The target is tRNA (guanine-N(7)-)-methyltransferase from Dictyoglomus.

Target sequence: MILNQKSNYFLDWKEVFENENPIFLEIGMGNGEFIVHMAKENLNANFIGIDVSKEIFRKAVSRVKRSGLKNIRLMRIEGSEFLCKFVKSETLSGVYINFPDPWHKKSHKERRLVNEPFIYLVSDRLKNEGIFIFVSDNEEYTKSVWGLLKKFDNFSPLWDHGLRRDFPEYYKTKYARKWLALGLPIYYIGFKKTGNIEIPEYVKEYYPLLNLSKEDLYMPLVEFKIKKEKSSEFIKDILSILPKGLIYRDKNALIKVLDFYYNEESIIADIVCVEGSFRQRFFLDISLKKEVLKISIHDSDDPDPTFGIHKTLAIFASILKEKFTGLELLQNTTRIKEV

Starting binder sequence: MSQREKERAIKRALNFFFRTRDAEKALRLAKRLAGDDRKLYRLLANILRLLKYIYEKDEEDGEDDDEVRWEARHVVWHFLGKNGLEDIDFDVDN

Co-folded model of the target and the binder:
Amino acid sequence: MILNQKSNYFLDWKEVFENENPIFLEIGMGNGEFIVHMAKENLNANFIGIDVSKEIFRKAVSRVKRSGLKNIRLMRIEGSEFLCKFVKSETLSGVYINFPDPWHKKSHKERRLVNEPFIYLVSDRLKNEGIFIFVSDNEEYTKSVWGLLKKFDNFSPLWDHGLRRDFPEYYKTKYARKWLALGLPIYYIGFKKTGNIEIPEYVKEYYPLLNLSKEDLYMPLVEFKIKKEKSSEFIKDILSILPKGLIYRDKNALIKVLDFYYNEESIIADIVCVEGSFRQRFFLDISLKKEVLKISIHDSDDPDPTFGIHKTLAIFASILKEKFTGLELLQNTTRIKEV
Amino acid sequence: MSQREKERAIKRALNFFFRTRDAEKALRLAKRLAGDDRKLYRLLANILRLLKYIYEKDEEDGEDDDEVRWEARHVVWHFLGKNGLEDIDFDVDN
């Protein structure tokens, strides 16, 4: 069963699985070998598999279909995004991360899935007694993750010190068996959540999706009434004063305009917005119909309505108000009311 | 051999293997590049022999190129990481 990313935030997993069995997540499921094995051996548990690769995801879907198992759901999505958007606090009984990309180059290590903000995120989404399992062929990444978990008082080791290299009972995928046949070690980290802790503010800045509630899941817009007749070239006049490149930067956010496309009635701006670890690219629409100038998200896109989305609209609205006379604000549904 | 010379030798030998898939020629190149540095040659020989095994085994098993490249990167990363050489670029996509 494939879950659509455009599903509502905070899925009701009892409805999705049609039972109340414990829920386990594999992040980076690959071709689905591990998750299918786990689901087959644990028919009274539910399993969610996620991965970002389209080609690998399709292999996992095929494997799950061939298995006939009904206790598996799959979604193509990034791990932190999935946890932020679709999982409420204290929902998961376990999280498995098998052989994650280590980003071994020093300059790339900030791309690692498992870092301190991520442990806070997983901690929030796990039930008490829920397990976190990290399995890797990379010693340095393993040491990093192990060191992080030892700093958290609300996690306790599942085995001696929470780290082992010999684990016969842990299912070995085809890759794991080949790796071991080469005489190379596998590292197993296992910890159990023992209590709740607060998510720090810097983690909420790192994962901006944590700041969204269901009431925030609307696309913002800004509309102006044009009090005086404008020439038929007004769209070109607007285009001539709109900036390209960097239009906003603060401690946690960056907004860039990549390019514009236009006709006689509208402008489309190609926008990149980066907020903490979260990046979105979307089209902004500036359209004129009769006497109403509307700034909105283009119908072809459906970004998550984070601060950066609202700020983009507010910036464009502010530029237009500053550069042109006769614009009367009709509506501003953004969370930024000073236009 | 200087650290920079070692890094160039490693990158060149690995990229040669990934381009040609010829482990024996890659080993001969590695021997020339390592010169008298026996430790460097042993490192390269270990990597190249394991890469040969991976590519031959995966061909027998019918694995696709993405899986093979993923496994090859992990082998290289393991040995380079243990030797403080983790920042060396190499290209498995030939």

All structures and effects on binding here are computed rather than measured, with each outcome reflecting how favorable a predicted interface looks.

## Candidate 1: Y53Q, D64F, H74Y

Mutating the starting binder with Y53Q, D64F and H74Y is predicted to be severely damaging. Originally, binder Y53 rests against target L182, binder D64 forms a salt bridge with target K59, and binder H74, in helix 4, hydrogen-bonds to target D137 while touching target W179. The candidate cannot be placed reliably on the target, so its contacts are unknown and no single mutation can be blamed. The start remains the incumbent, the best design so far.

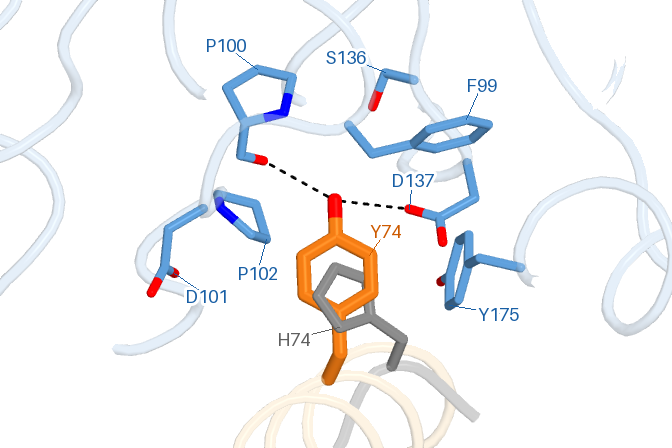
H74Y near target F99, P102, D137 and Y175, with the old side chain gray, the new one orange and target residues blue. Throughout, dashed lines are the polar contacts of just the one model drawn; a bond that most other predictions lack is treated as absent in the text.

## Candidate 2: E67D, W70F, H78Q

With E67D, W70F and H78Q, all in helix 4, the candidate is expected to be a weaker binder. In the incumbent, E67 pairs with target K59, W70 lies against target F99 and Y175, and H78 meets target W179, L184 and P185. Shortening the acid and shrinking or removing the rings may loosen this fit, but there is no dependable model of the new complex to confirm it.

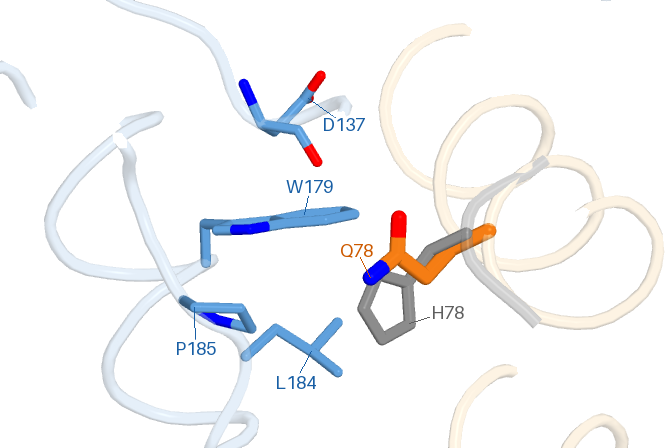
H78Q beside target D137, W179, L184 and P185.

## Candidate 3: L50E, D58E, D87F

Together, L50E, D58E and D87F are expected to reduce affinity sharply. In the incumbent's helix 3, L50 touches target L182 and D58 pairs with target K178, while its loop residue D87 hydrogen-bonds to the backbone of target K106. A charge beside a leucine could be costly, as could a phenylalanine side chain unable to make that hydrogen bond. Both are inferences, since the candidate's placement is uncertain.

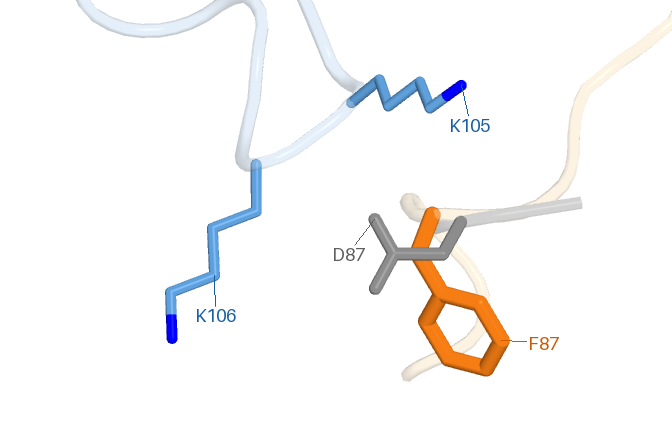
D87F next to target K105 and K106.

## Candidate 4: Y53A, W77F, F79L

The combination Y53A, W77F and F79L is predicted to be damaging. Binder Y53 and F79 originally cover target L182 and L184, respectively, and binder W77 lies against target P102 and H104, hydrogen-bonding to the histidine. Every replacement is smaller, and phenylalanine lacks tryptophan's ring NH. Reduced surface coverage is a plausible cause, although the prediction settles on no clear binding arrangement.

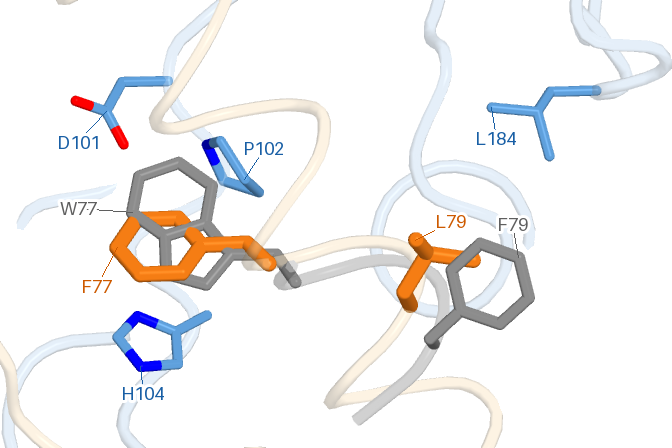
W77F and F79L with target P102, H104 and L184.

## Candidate 5: D64Q, E71Q, D87E

D64Q, E71Q and D87E are predicted to be tolerated, leaving the incumbent in place. Binder Q64 gives up the salt bridge to target K59. Binder Q71 loses the bridge to target K178, but stays against target Y175, hydrogen-bonds to its backbone and reaches target W179. Binder E87 preserves the bond to the target K106 backbone. The gains may offset the losses, or these salt bridges may contribute little in this setting.

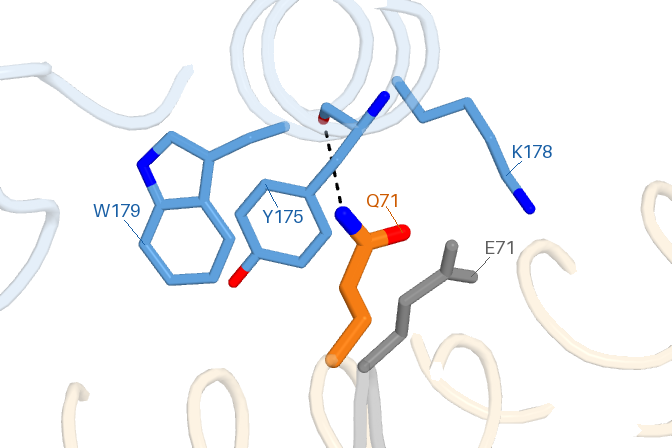
E71Q among target Y175, K178 and W179.

## Candidate 6: W70F, W77N, F90H

A candidate carrying W70F, W77N and F90H is expected to be a much weaker binder. Binder F90 has no persistent target contact, whereas binder W70 meets target F99 and Y175, and binder W77 meets target P102 and H104. Losing the broad tryptophan rings is a reasonable explanation, but without a trustworthy model of the complex, an indirect effect of F90H also remains possible.

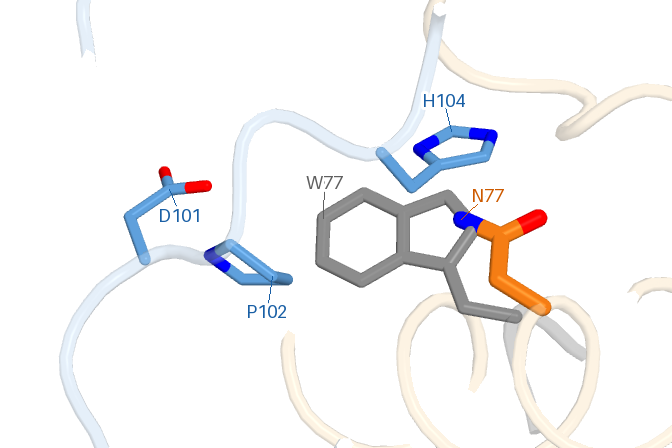
W77N, superimposed on the incumbent's pose, near target D101, P102 and H104.

## Candidate 7: H74R

The single mutation H74R is expected to enhance affinity greatly. Histidine at this helix 4 position hydrogen-bonds to target D137 and touches target W179. Arginine instead forms a salt bridge with target D137, hydrogen-bonds to the backbone of target F99 and P100, and lies along target F99 and Y175. Elsewhere, binder E86 gains a salt bridge to target K106.

Arginine is longer than histidine and reliably positive, which probably lets it satisfy an acid and nearby backbone carbonyls at once. This candidate becomes the incumbent.

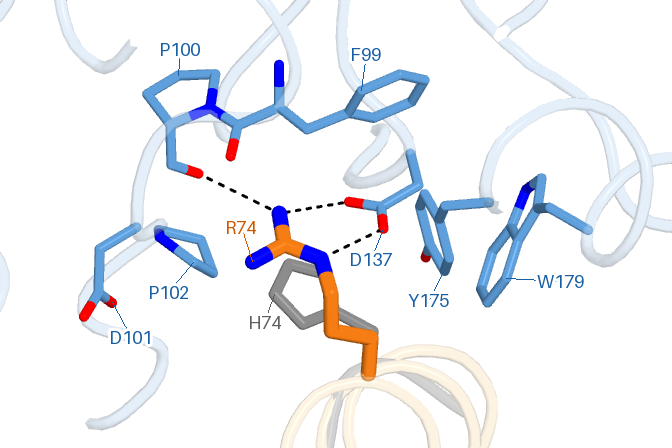
H74R among target F99, P100, D137, Y175 and W179.

## Candidate 8: D61E, D64E, W77F

Adding D61E, D64E and W77F to the new incumbent is predicted to be damaging. Binder E61 forms salt bridges with target K174 and K178, where D61 only grazes the former, and binder E64 keeps the bridge to target K59. Binder F77 still touches target H104 but loses the hydrogen bond and the contact with target P102. The added charge pairs apparently fail to repay that loss, perhaps because water competes well for surface charges.

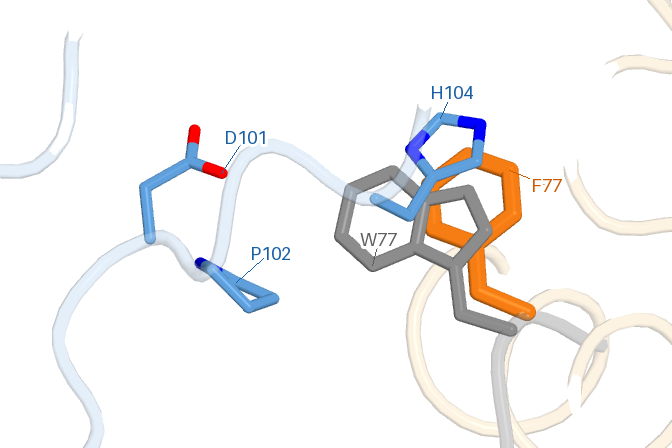
W77F beside target D101, P102 and H104.

## Candidate 9: W77R, H78Y, E86D

W77R, H78Y and E86D are expected to reduce affinity substantially. Binder R77 still hydrogen-bonds to target H104 but no longer covers target P102. Binder Y78 retains the histidine's neighbors, target W179, L184 and P185, while the shorter binder D86 loses the salt bridge to target K106. A hydrogen bond alone may be insufficient at position 77, though the mutations cannot be separated here.

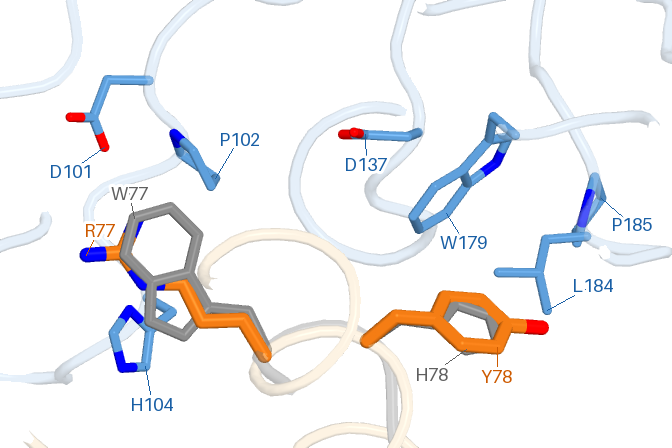
H78Y and W77R with target P102, H104, W179, L184 and P185.

## Candidate 10: I54L, E86D, D87N

The set I54L, E86D and D87N is predicted to be advantageous, and all three pass into the next incumbent. Binder D86 exchanges the salt bridge with target K106 for one with target K109, and its backbone hydrogen-bonds to that of target K106. The backbone of binder L85 takes over the bond to target H104.

There are losses too: binder L54 leaves target L182, binder N87 only brushes target K106, and binder W77 loses its hydrogen bond. The rearranged loop may fit better, but the contacts do not clearly explain the gain.

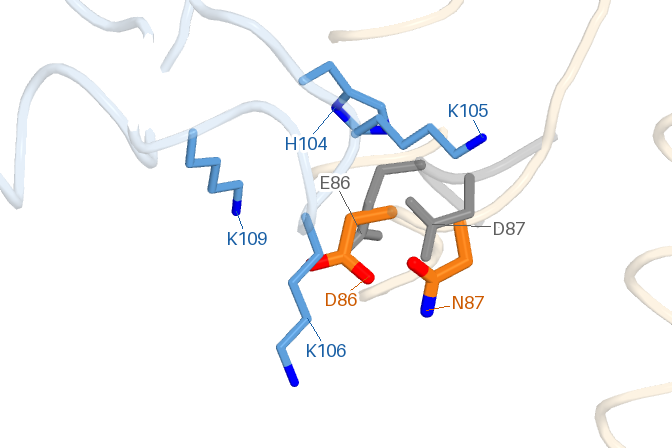
E86D and D87N along target H104, K105, K106 and K109.

## Candidate 11: L50I

L50I is expected to leave affinity about the same, so the incumbent keeps its leucine. The contact made by this helix 3 position shifts from target L184 to target L182. Binder H78 also slips off target L184, and binder D86 off target H104. Exchanging similarly sized hydrophobic side chains beside these target leucines appears to matter little.

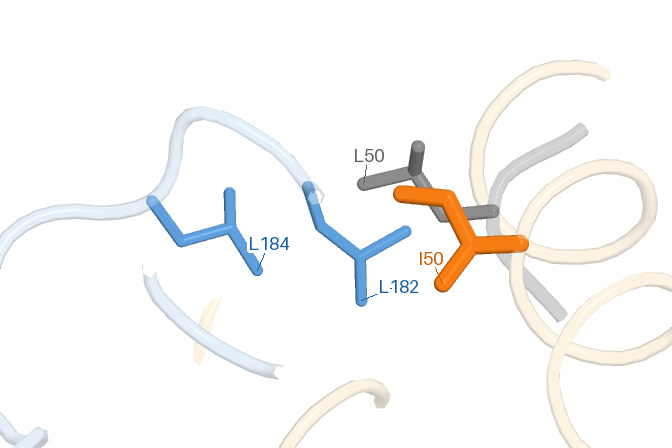
L50I beside target L182 and L184.

## Candidate 12: L50R, D86E, N87D

With L50R, D86E and N87D, the candidate is expected to be a stronger binder, and it becomes the incumbent. Binder R50 spans target L182 and L184, where leucine touches only the latter, and hydrogen-bonds to the target L182 backbone. Arginine's hydrocarbon stem can cover a nonpolar patch while its tip finds a carbonyl.

The other mutations restore the starting loop residues. Binder E86 again pairs with target K106, binder D87 bonds to that lysine's backbone, and binder W77 recovers its hydrogen bond to target H104. Either region could supply the gain.

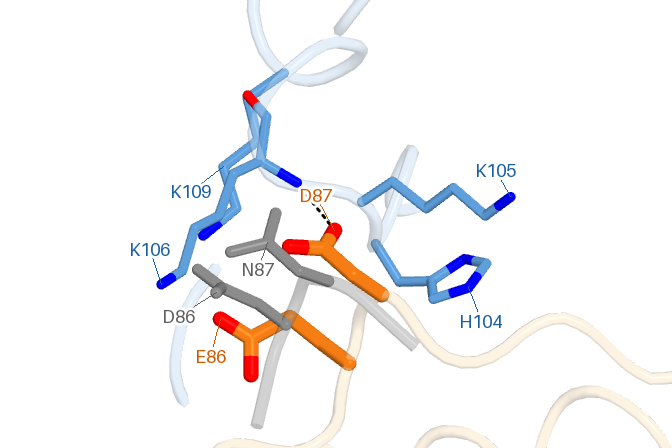
D86E and N87D along target H104, K105, K106 and K109.

## Candidate 13: E63L, E71W, W77Y

Introducing E63L, E71W and W77Y is predicted to be highly damaging. In the incumbent, E63 pairs with target K174 and K178, and E71 also pairs with the latter. The hydrophobic replacements erase these bridges, although binder W71 lies against target Y175 and W179. Binder Y77 loses target P102 and the hydrogen bond to target H104. Both the lost charge pairing and the smaller ring at position 77 may contribute.

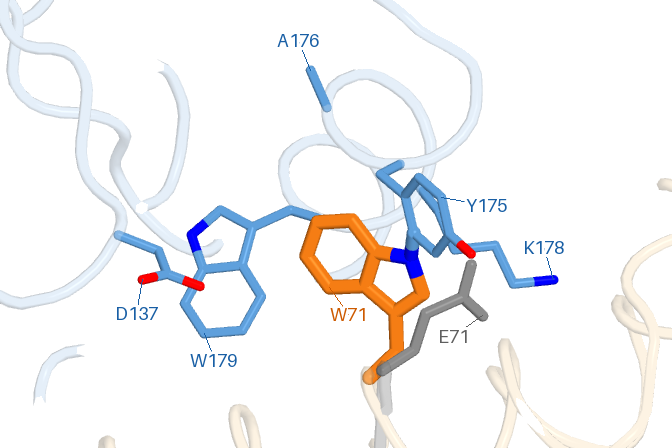
E71W near target D137, Y175, K178 and W179.

## Candidate 14: Y53F

Y53F is predicted to be tolerated, with no advantage that would displace the incumbent. Either ring at this helix 3 position rests against target L182. Tyrosine's hydroxyl makes no hydrogen bond to the target, which probably explains why it is dispensable. Binder D66 comes close to the similarly charged target E55, without an evident net cost.

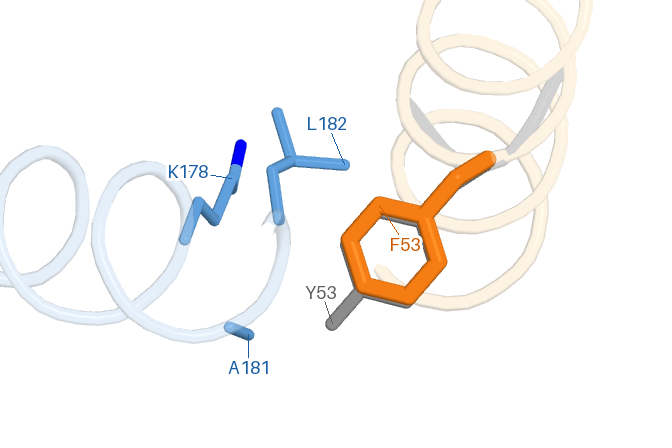
Y53F near target K178, A181 and L182.

## Candidate 15: L54I, E71Q, K82L

L54I, E71Q and K82L are expected to give a far weaker binder. Binder I54 keeps target L182 and binder Q71 keeps target Y175, but both lose target K178, including the salt bridge from position 71. Binder position 82 hardly reaches target E139 with either side chain. Binder R74 also trades its bond to the target F99 backbone for one to target Y175.

Releasing the lysine and disturbing the arginine may explain the drop. Since E71Q is also part of the tolerated candidate 5, any cost it carries seems to depend on context.

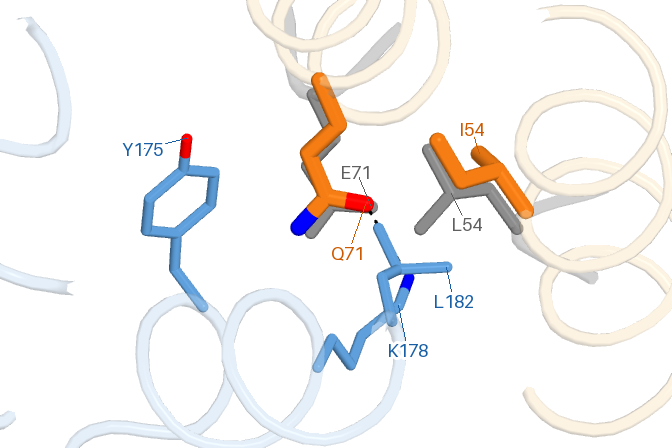
E71Q and L54I with target Y175, K178 and L182.

## Candidate 16: E86D

On its own, E86D is expected to have little effect on affinity, and the incumbent stands. The shorter acid loses its contact and salt bridge with target K106 but preserves the backbone hydrogen bond to target H104. That bridge therefore seems optional. By inference, the loss in candidate 9 and the gain in candidate 12 owe more to their other mutations than to position 86.

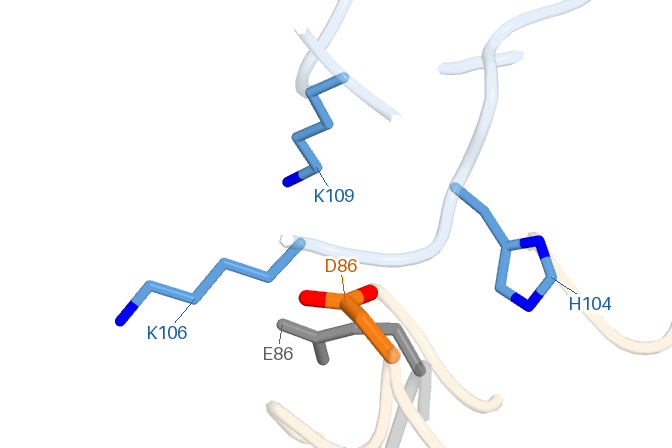
E86D near target H104, K106 and K109.

## What the target wants from a binder

The best design overall is candidate 12, which differs from the start by L50R, I54L and H74R and is expected to be a far stronger binder.

Final binder sequence: MSQREKERAIKRALNFFFRTRDAEKALRLAKRLAGDDRKLYRLLANILRRLKYLYEKDEEDGEDDDEVRWEARRVVWHFLGKNGLEDIDFDVDN

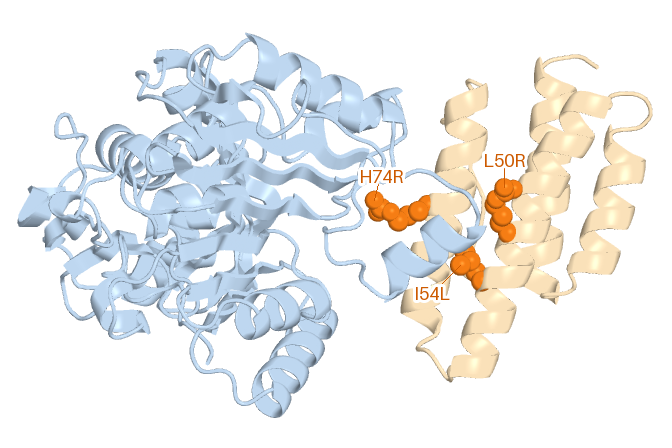
The whole final complex, with the target pale blue, the binder pale orange and side chains that differ from the start as orange spheres.

The predictions most clearly favor arginine at binder position 74, where a long, positive side chain reaches target D137 and the backbone of target F99 and P100. It is the only gain traced to a single mutation. Around it, helix 4 presents binder W70 to target Y175, and binder V75, H78 and F79 to the patch formed by target W179, L184 and P185. Tryptophan appears preferred at binder position 77, where it both covers target P102 and hydrogen-bonds to target H104. Every candidate replacing it fares worse, although each also carries other mutations.

On helix 3, the favored design covers target L182 with binder R50, Y53 and L54. Phenylalanine serves equally well at position 53, while support for R50 and L54 comes only from combined mutations. Binder acids E63 and E71 complement target K174 and K178, and the binder loop bearing E86, D87 and D89 follows target H104 to K106, with either acid acceptable at position 86.

The predictions disfavor combinations that substantially shrink the interface's aromatic side chains or replace its lysine-facing acids with hydrophobic residues. They also give little reason to add salt bridges at the expense of a well-fitted ring.